Client: The target is a bacterial RNA methyltransferase, possibly just one domain of it, and the binder is a nanobody.

Target sequence: MAYDEGLSFRVEEILADTSAFIAKKMFGGIGYLFRGNMTCGVIQNALIVRLSQQDYQTALQKPNTRKFEMTGKEMRGWLLVDPDGTSDDNDLKNWINSALQFSATLPPK

Starting nanobody: QVQLQESGGGLVQAGGSLRLSCAASGSISGFRGMTWYRQAPGKQREWVATMKSDGTTFYASSVEGRFTLSRDNAKNTVYLQMNSLKPEDTAVYYCNLRQRGSSYWGQGTQVTVSS

The predicted pose of the binder on its target:
């Protein structure tokens, strides 16, 4: 399954400037792990970010966001951001930083 | 600060060719790569192709084998050679240049492929 490798390139460059990470191809895209915890990634043309439950609920009300579902079930805390929400570099950085902030609250694996 | 100018768009019949240019002016120290995107009316922006600073290129499956990236370092320009064009390639084409710490977008160039 193809995914936006231009977006993943941008995400990787931002992560390299701010945090250590491990990239893994999975689930029809690519995921980025911070201290062993899946933090963000790219699925098809969208950014996926893992947020706290509170931030997730707030973020769903923003434009260009939608729920991530697996097998028809909402994966609460996992948010998709469509291309218009990631085209601006500051917006992309803000999404990634929000995901890193949540991931930093998780115990290392 | 970097400014980008796309050029080379236009109207072409299906099966034809165009070469797009993305020319960078200003400081390009810390160049990391350059990406072409395209957007048709009413559709989401679509990734087309990327060239990294080490020369590695990769392409969306919809254009692989038809589109080719190249670079002229002396002119700070990346080219997208588009062959065997199809009406589905009709879009505004944008370049994005990644530097360490930031990226920049061009204004876009229109490509129209008539059937």

What is the site like?

Consultant: It is mostly helical and acidic. The target's Asp4, Glu5, Glu13 and Asp17 lie along a stretch that also presents Phe9 and Arg10, and a second patch runs from Asp82 to Lys93. Numbering is sequential along each chain, with no antibody scheme. All structures and binding changes here are computed, and none is confirmed by measurement.

Client: The starting nanobody is our baseline. How does S103Y affect the favourability of binding?

Consultant: It is predicted to fall sharply. Ser103, in the binder's CDR3, hydrogen-bonds to the target's Asp89. With tyrosine there is no reliable docked arrangement, perhaps because the ring is too bulky.

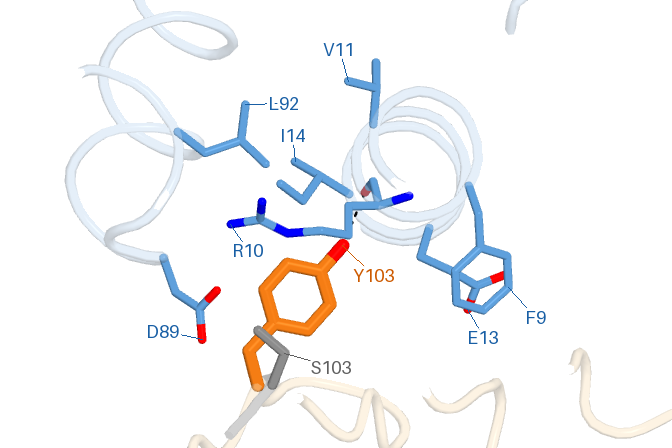
S103Y near the target's Arg10 and Asp89, with the old side chain gray, the new one orange and target residues blue. Dashes in these pictures mark polar contacts in a single prediction; only those that persist from model to model count as bonds in the text.

Client: Imagine the baseline with only K52Y. How would affinity compare?

Consultant: Much lower, by prediction. Lys52 in CDR2 lies against the target's Phe9. Tyrosine could in principle stack there, but the complex becomes uncertain. Lysine's flexibility, or its charge near the target's Glu5, may matter.

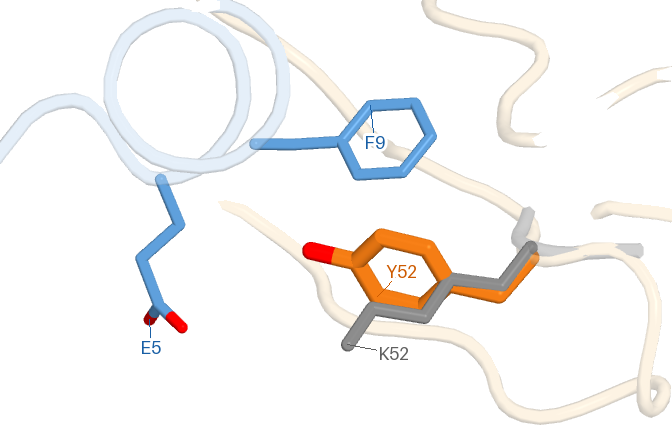
K52Y overlaid on the baseline pose, beside the target's Glu5 and Phe9.

Client: After R32Y+K52L+F58I, does it bind more or less avidly?

Consultant: Far less avidly in the model, with no dependable placement. Arg32 in CDR1 gives up a salt bridge to the target's Glu13, while the CDR2 residues touching its Phe9 and Glu5 also change. Removing positive charge beside an acidic surface may hurt, but the edits can't be separated.

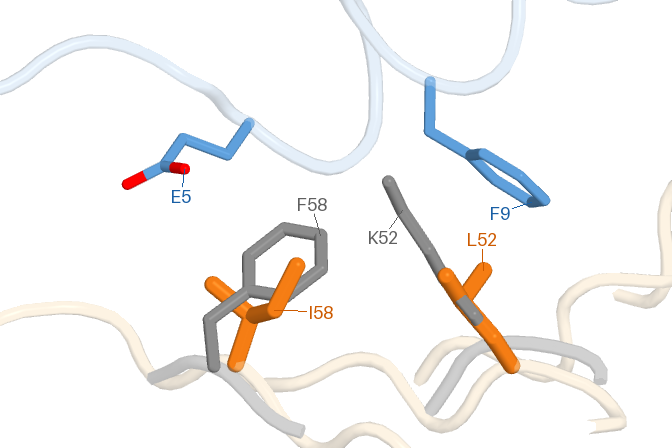
K52L and F58I overlaid on the baseline pose, by the target's Glu5 and Phe9.

Client: What does G33S+F58P+S103N do to binding?

Consultant: It becomes far more favourable in the prediction. In CDR1, Ser33 rests against the target's Phe9, which glycine only grazed. Pro58 keeps the contact with its Glu5. Asn103 still touches the target's Asp89 but now hydrogen-bonds to the Ser87 backbone.

Elsewhere, the binder's Arg32 reaches Phe9 and its Gln44 hydrogen-bonds to Asp82, although its Tyr37 loses a bond to the Leu7 backbone. No single edit can take the credit, and all three enter the baseline.

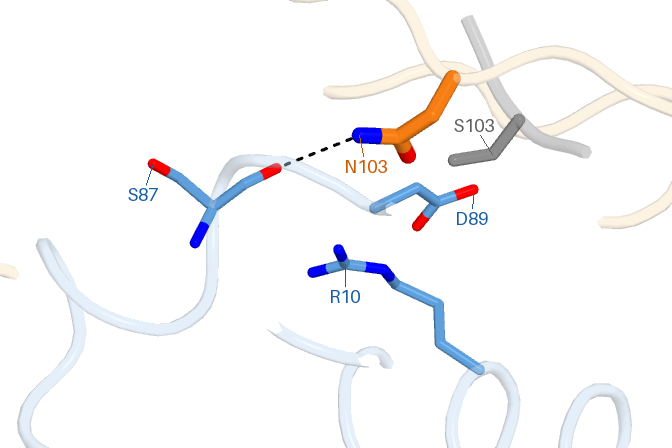
S103N among the target's Arg10, Ser87 and Asp89.

Client: Suppose the next step adds only S33R. How does affinity compare?

Consultant: Expect it to be much lower. Serine fits against the target's Phe9, whereas arginine leaves the docking unresolved. It is probably too long, and brings positive charge near the target's Arg10.

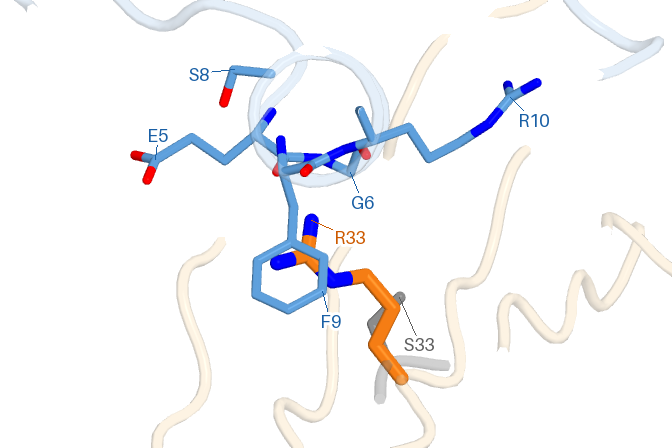
S33R overlaid on the baseline pose, near the target's Phe9 and Arg10.

Client: Is binding more or less avid after T50N+N96R+N103G?

Consultant: Much less, the model suggests, and no convincing complex forms. In the baseline, Thr50 of CDR2 nestles against the target's Gly6 and hydrogen-bonds to its backbone. Glycine at 103 has no side chain for the Ser87 bond, and Arg96 puts a positive charge where CDR3 skims the target's Arg10. Any of these could be responsible.

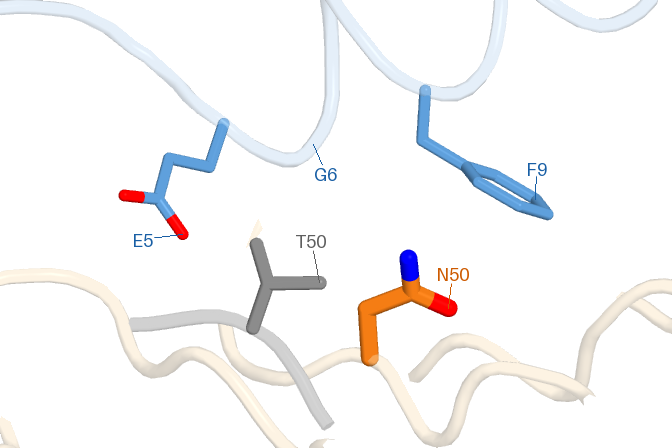
T50N beside the target's Glu5, Gly6 and Phe9.

Client: How does T50A alone affect favourability?

Consultant: The computed value drops steeply. Alanine has no hydroxyl to offer the target's Gly6 backbone. It touches Phe9 instead, and the nanobody docks differently, suggesting that threonine helps set its position.

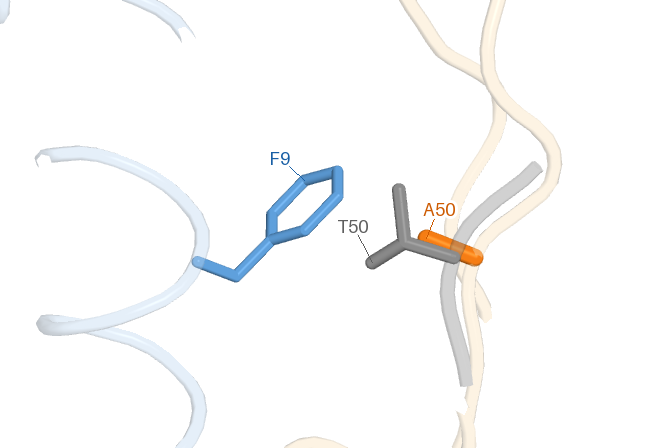
T50A by the target's Phe9, with the old binder laid onto the new pose.

Client: Picture a version differing only by R98Y. What of its affinity?

Consultant: Much higher, as modelled. Arg98 in CDR3 forms salt bridges with the target's Glu13 and Asp89, but sits close to its positively charged Arg10. Tyrosine gives up those bridges and lies against Phe9, Arg10 and Glu13. The binder's Arg100 picks up a bridge to Glu13, and its Asn103 settles against Arg10. Trading repulsion for a broad ring contact probably explains the gain. Tyr98 joins the baseline.

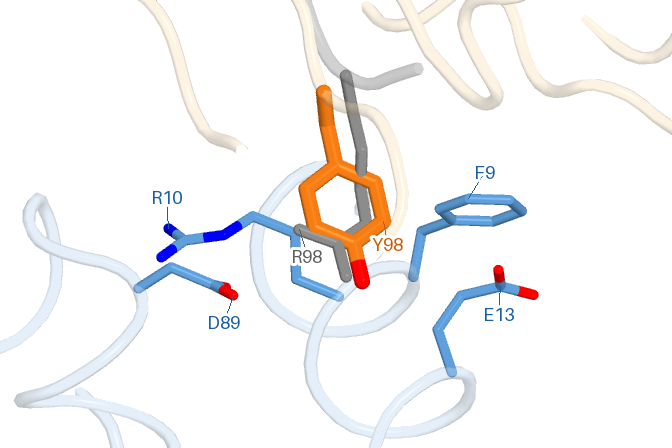
R98Y among the target's Phe9, Arg10, Glu13 and Asp89.

Client: After P58I, is binding more or less avid?

Consultant: Far less, by prediction. Isoleucine still touches the target's Glu5, but the binder's Thr50 loses its close fit with Gly6, and framework Arg45 loses its bond to the Pro83 backbone. Proline's compact, rigid ring may help seat the wider interface.

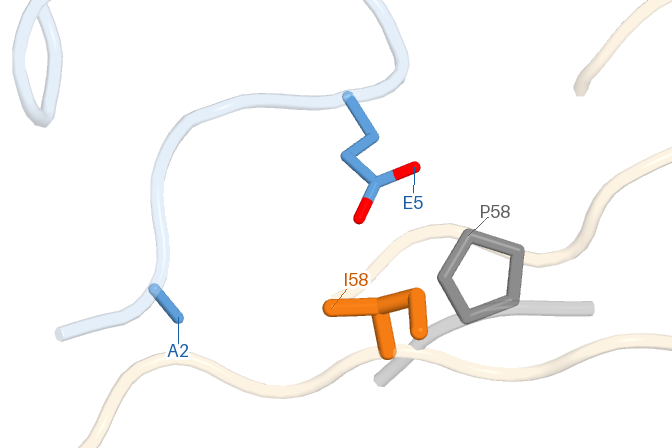
P58I near the target's Ala2 and Glu5.

Client: How does favourability respond to S33E+G101H+N103Y?

Consultant: It is expected to fall heavily, with no trustworthy placement. Each side chain grows: at 33 against the target's Phe9, at 101 where CDR3 brushes its Asp89 and Lys93, and at 103 beside its Arg10 and Ser87. Crowding is plausible, though I can't say where.

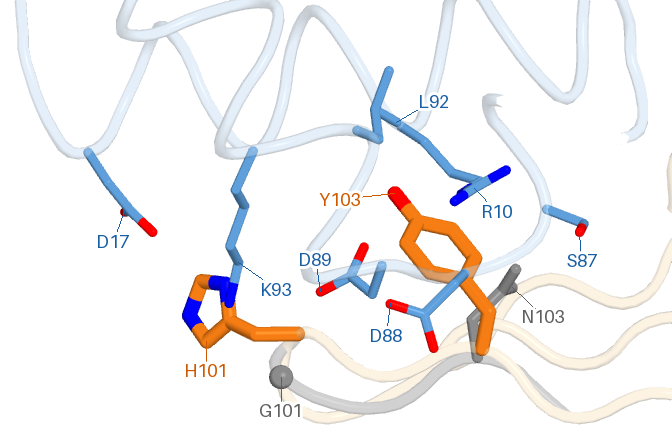
G101H and N103Y overlaid on the baseline pose, near the target's Arg10, Asp89 and Lys93.

Client: And if R100G is the only difference, how does affinity compare?

Consultant: Predicted affinity is far lower. Arg100 in CDR3 pairs with the target's Glu13 and Asp17. Glycine removes those salt bridges and may loosen the loop, and the docking becomes uncertain.

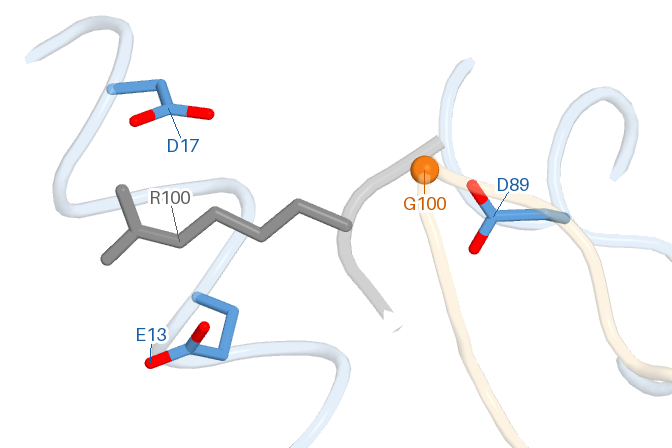
R100G overlaid on the baseline pose, facing the target's Glu13 and Asp17.

Client: Does it bind more or less avidly with P58F+Y98L+R100L?

Consultant: Much less avidly in the model, which finds no settled complex. Phenylalanine returns beside the target's Glu5, leucine replaces the ring over its Phe9 and Arg10, and Leu100 cannot pair with its Glu13 or Asp17. That lost charge is a suspect, but is not isolated here.

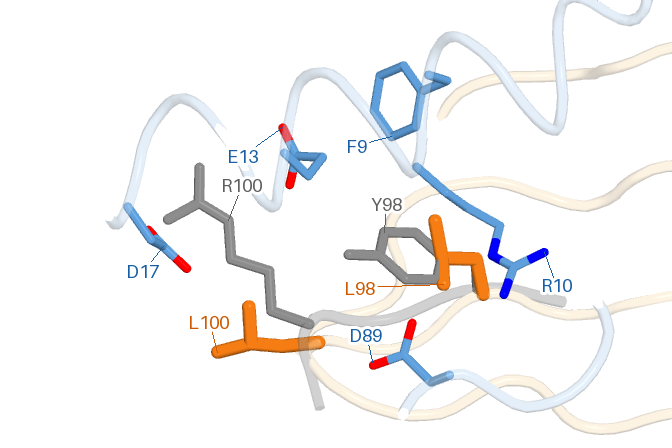
Y98L and R100L overlaid on the baseline pose, by the target's Phe9, Arg10, Glu13 and Asp17.

Client: What happens to favourability with T56S+R100N+N103F?

Consultant: A large decline is predicted. CDR2 position 56 makes no lasting contact either way. Asn100 loses the salt bridges and only grazes the target's Asp17. Phe103 meets its Arg10, Ile14 and Asp89, but the Ser87 bond goes. The nanobody shifts, pulling its Arg32 and Ser33 off Phe9 and bringing its Arg45 near the like-charged Arg10. The new hydrophobic contact apparently doesn't compensate.

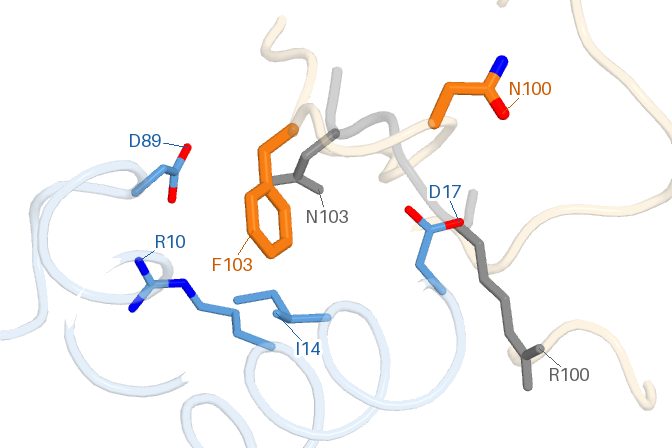
R100N and N103F near the target's Arg10, Ile14, Asp17 and Asp89, with the old binder laid onto the new pose.

Client: Imagine N103Y on its own. How would affinity compare?

Consultant: Far lower, according to the prediction. Asparagine touches the target's Arg10 while bonding to its Ser87 backbone. Tyrosine again leaves the placement unresolved, as it did in place of serine, which points to a poor fit for the ring.

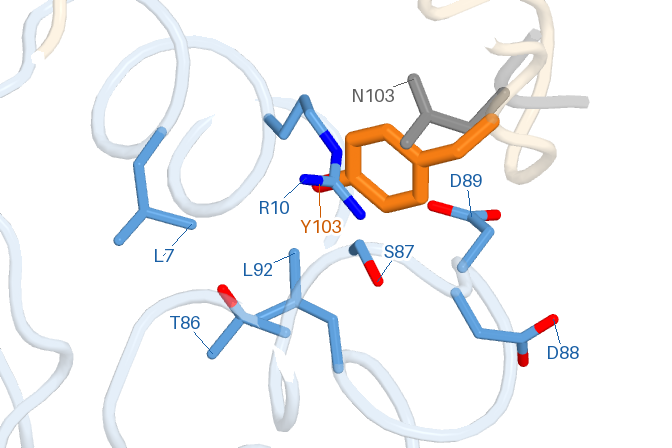
N103Y overlaid on the baseline pose, among the target's Arg10, Ser87 and Asp89.

Client: After S33Y+T50I+N103S, more avid or less?

Consultant: Much less, as computed. Tyr33 spreads over the target's Glu5, Gly6 and Phe9, while Ile50 touches Glu5 and lacks the Gly6 bond. Ser103 hydrogen-bonds to the target's Arg10 and Asp89 instead of Ser87. Meanwhile, the binder's Trp47 and Pro58 leave Glu5, and its Arg100 loses the Glu13 bridge. The new contacts seem to come at the expense of more useful ones.

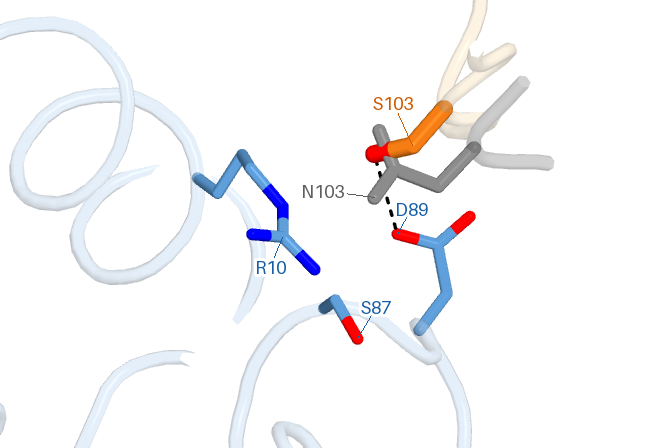
N103S beside the target's Arg10, Ser87 and Asp89.

Client: How does S33H affect favourability?

Consultant: It goes down in the prediction, though less severely than with arginine. Histidine keeps touching the target's Phe9, and the binder's Asn103 gains a backbone bond to Asp89. However, its Arg32 loses both Phe9 and the Glu13 bridge, and its Thr50 fits less closely against Gly6. The larger side chain appears to displace its neighbours.

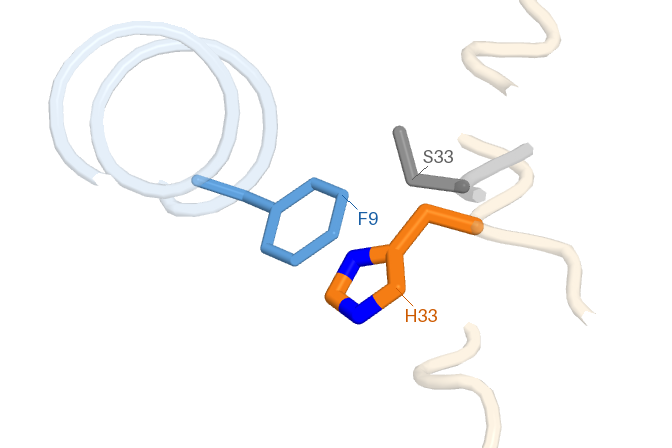
S33H against the target's Phe9.

Client: Take a version differing only by T50S. How does its affinity compare?

Consultant: It is modelled as much lower, with no reliable docking. Serine keeps a hydroxyl that could bond to the target's Gly6 backbone, so threonine's methyl group probably matters too, by filling space or orienting that hydroxyl.

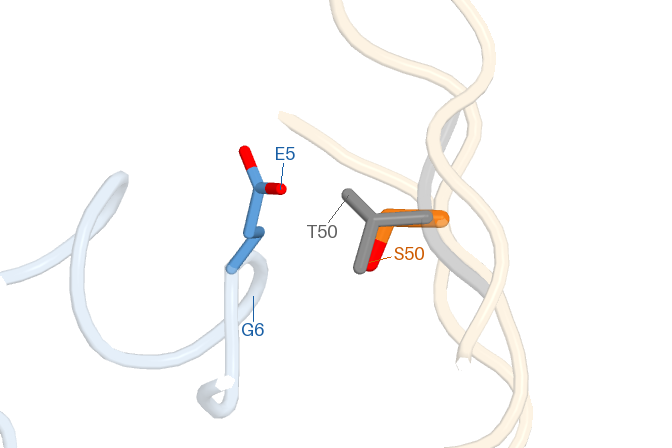
T50S overlaid on the baseline pose, by the target's Glu5 and Gly6.

Client: Which design comes out best overall?

Consultant: The one carrying G33S+F58P+R98Y+S103N. It is predicted to bind far better than the start, with a confidently modelled interface.

Final nanobody: QVQLQESGGGLVQAGGSLRLSCAASGSISGFRSMTWYRQAPGKQREWVATMKSDGTTPYASSVEGRFTLSRDNAKNTVYLQMNSLKPEDTAVYYCNLYQRGSNYWGQGTQVTVSS

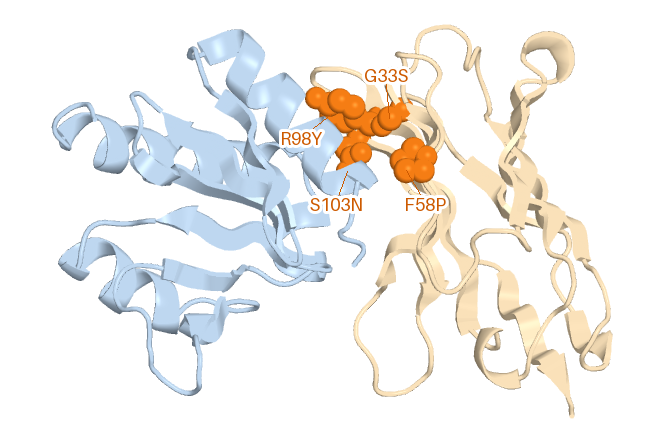
The final complex, with the target pale blue, the binder pale orange and side chains that differ from the start as orange spheres.

Client: So what does this target want from a binder?

Consultant: The predictions favor close packing around its Phe9 and Arg10, with positive charges facing its acidic residues. On the binder, that means tyrosine at 98 over that central pair, Arg32 and Arg100 reaching Glu13 and, for Arg100, Asp17, and Lys52 beside Phe9 and Glu5. They also favor small Ser33 against Phe9, threonine at 50 for the Gly6 backbone, compact Pro58 by Glu5, and polar Asn103 for the Ser87 backbone.

The nanobody's framework contributes too, though no step tests it: Tyr37 and Trp47 hold the target around Asp4, while Gln44, Arg45 and Trp105 engage the patch from Asp82 to Ser87.

The predictions argue against bulky side chains at 33 and 103, trimming Thr50, swapping Lys52 for tyrosine or Pro58 for isoleucine, removing Arg100, and placing positive charge right beside the target's Arg10.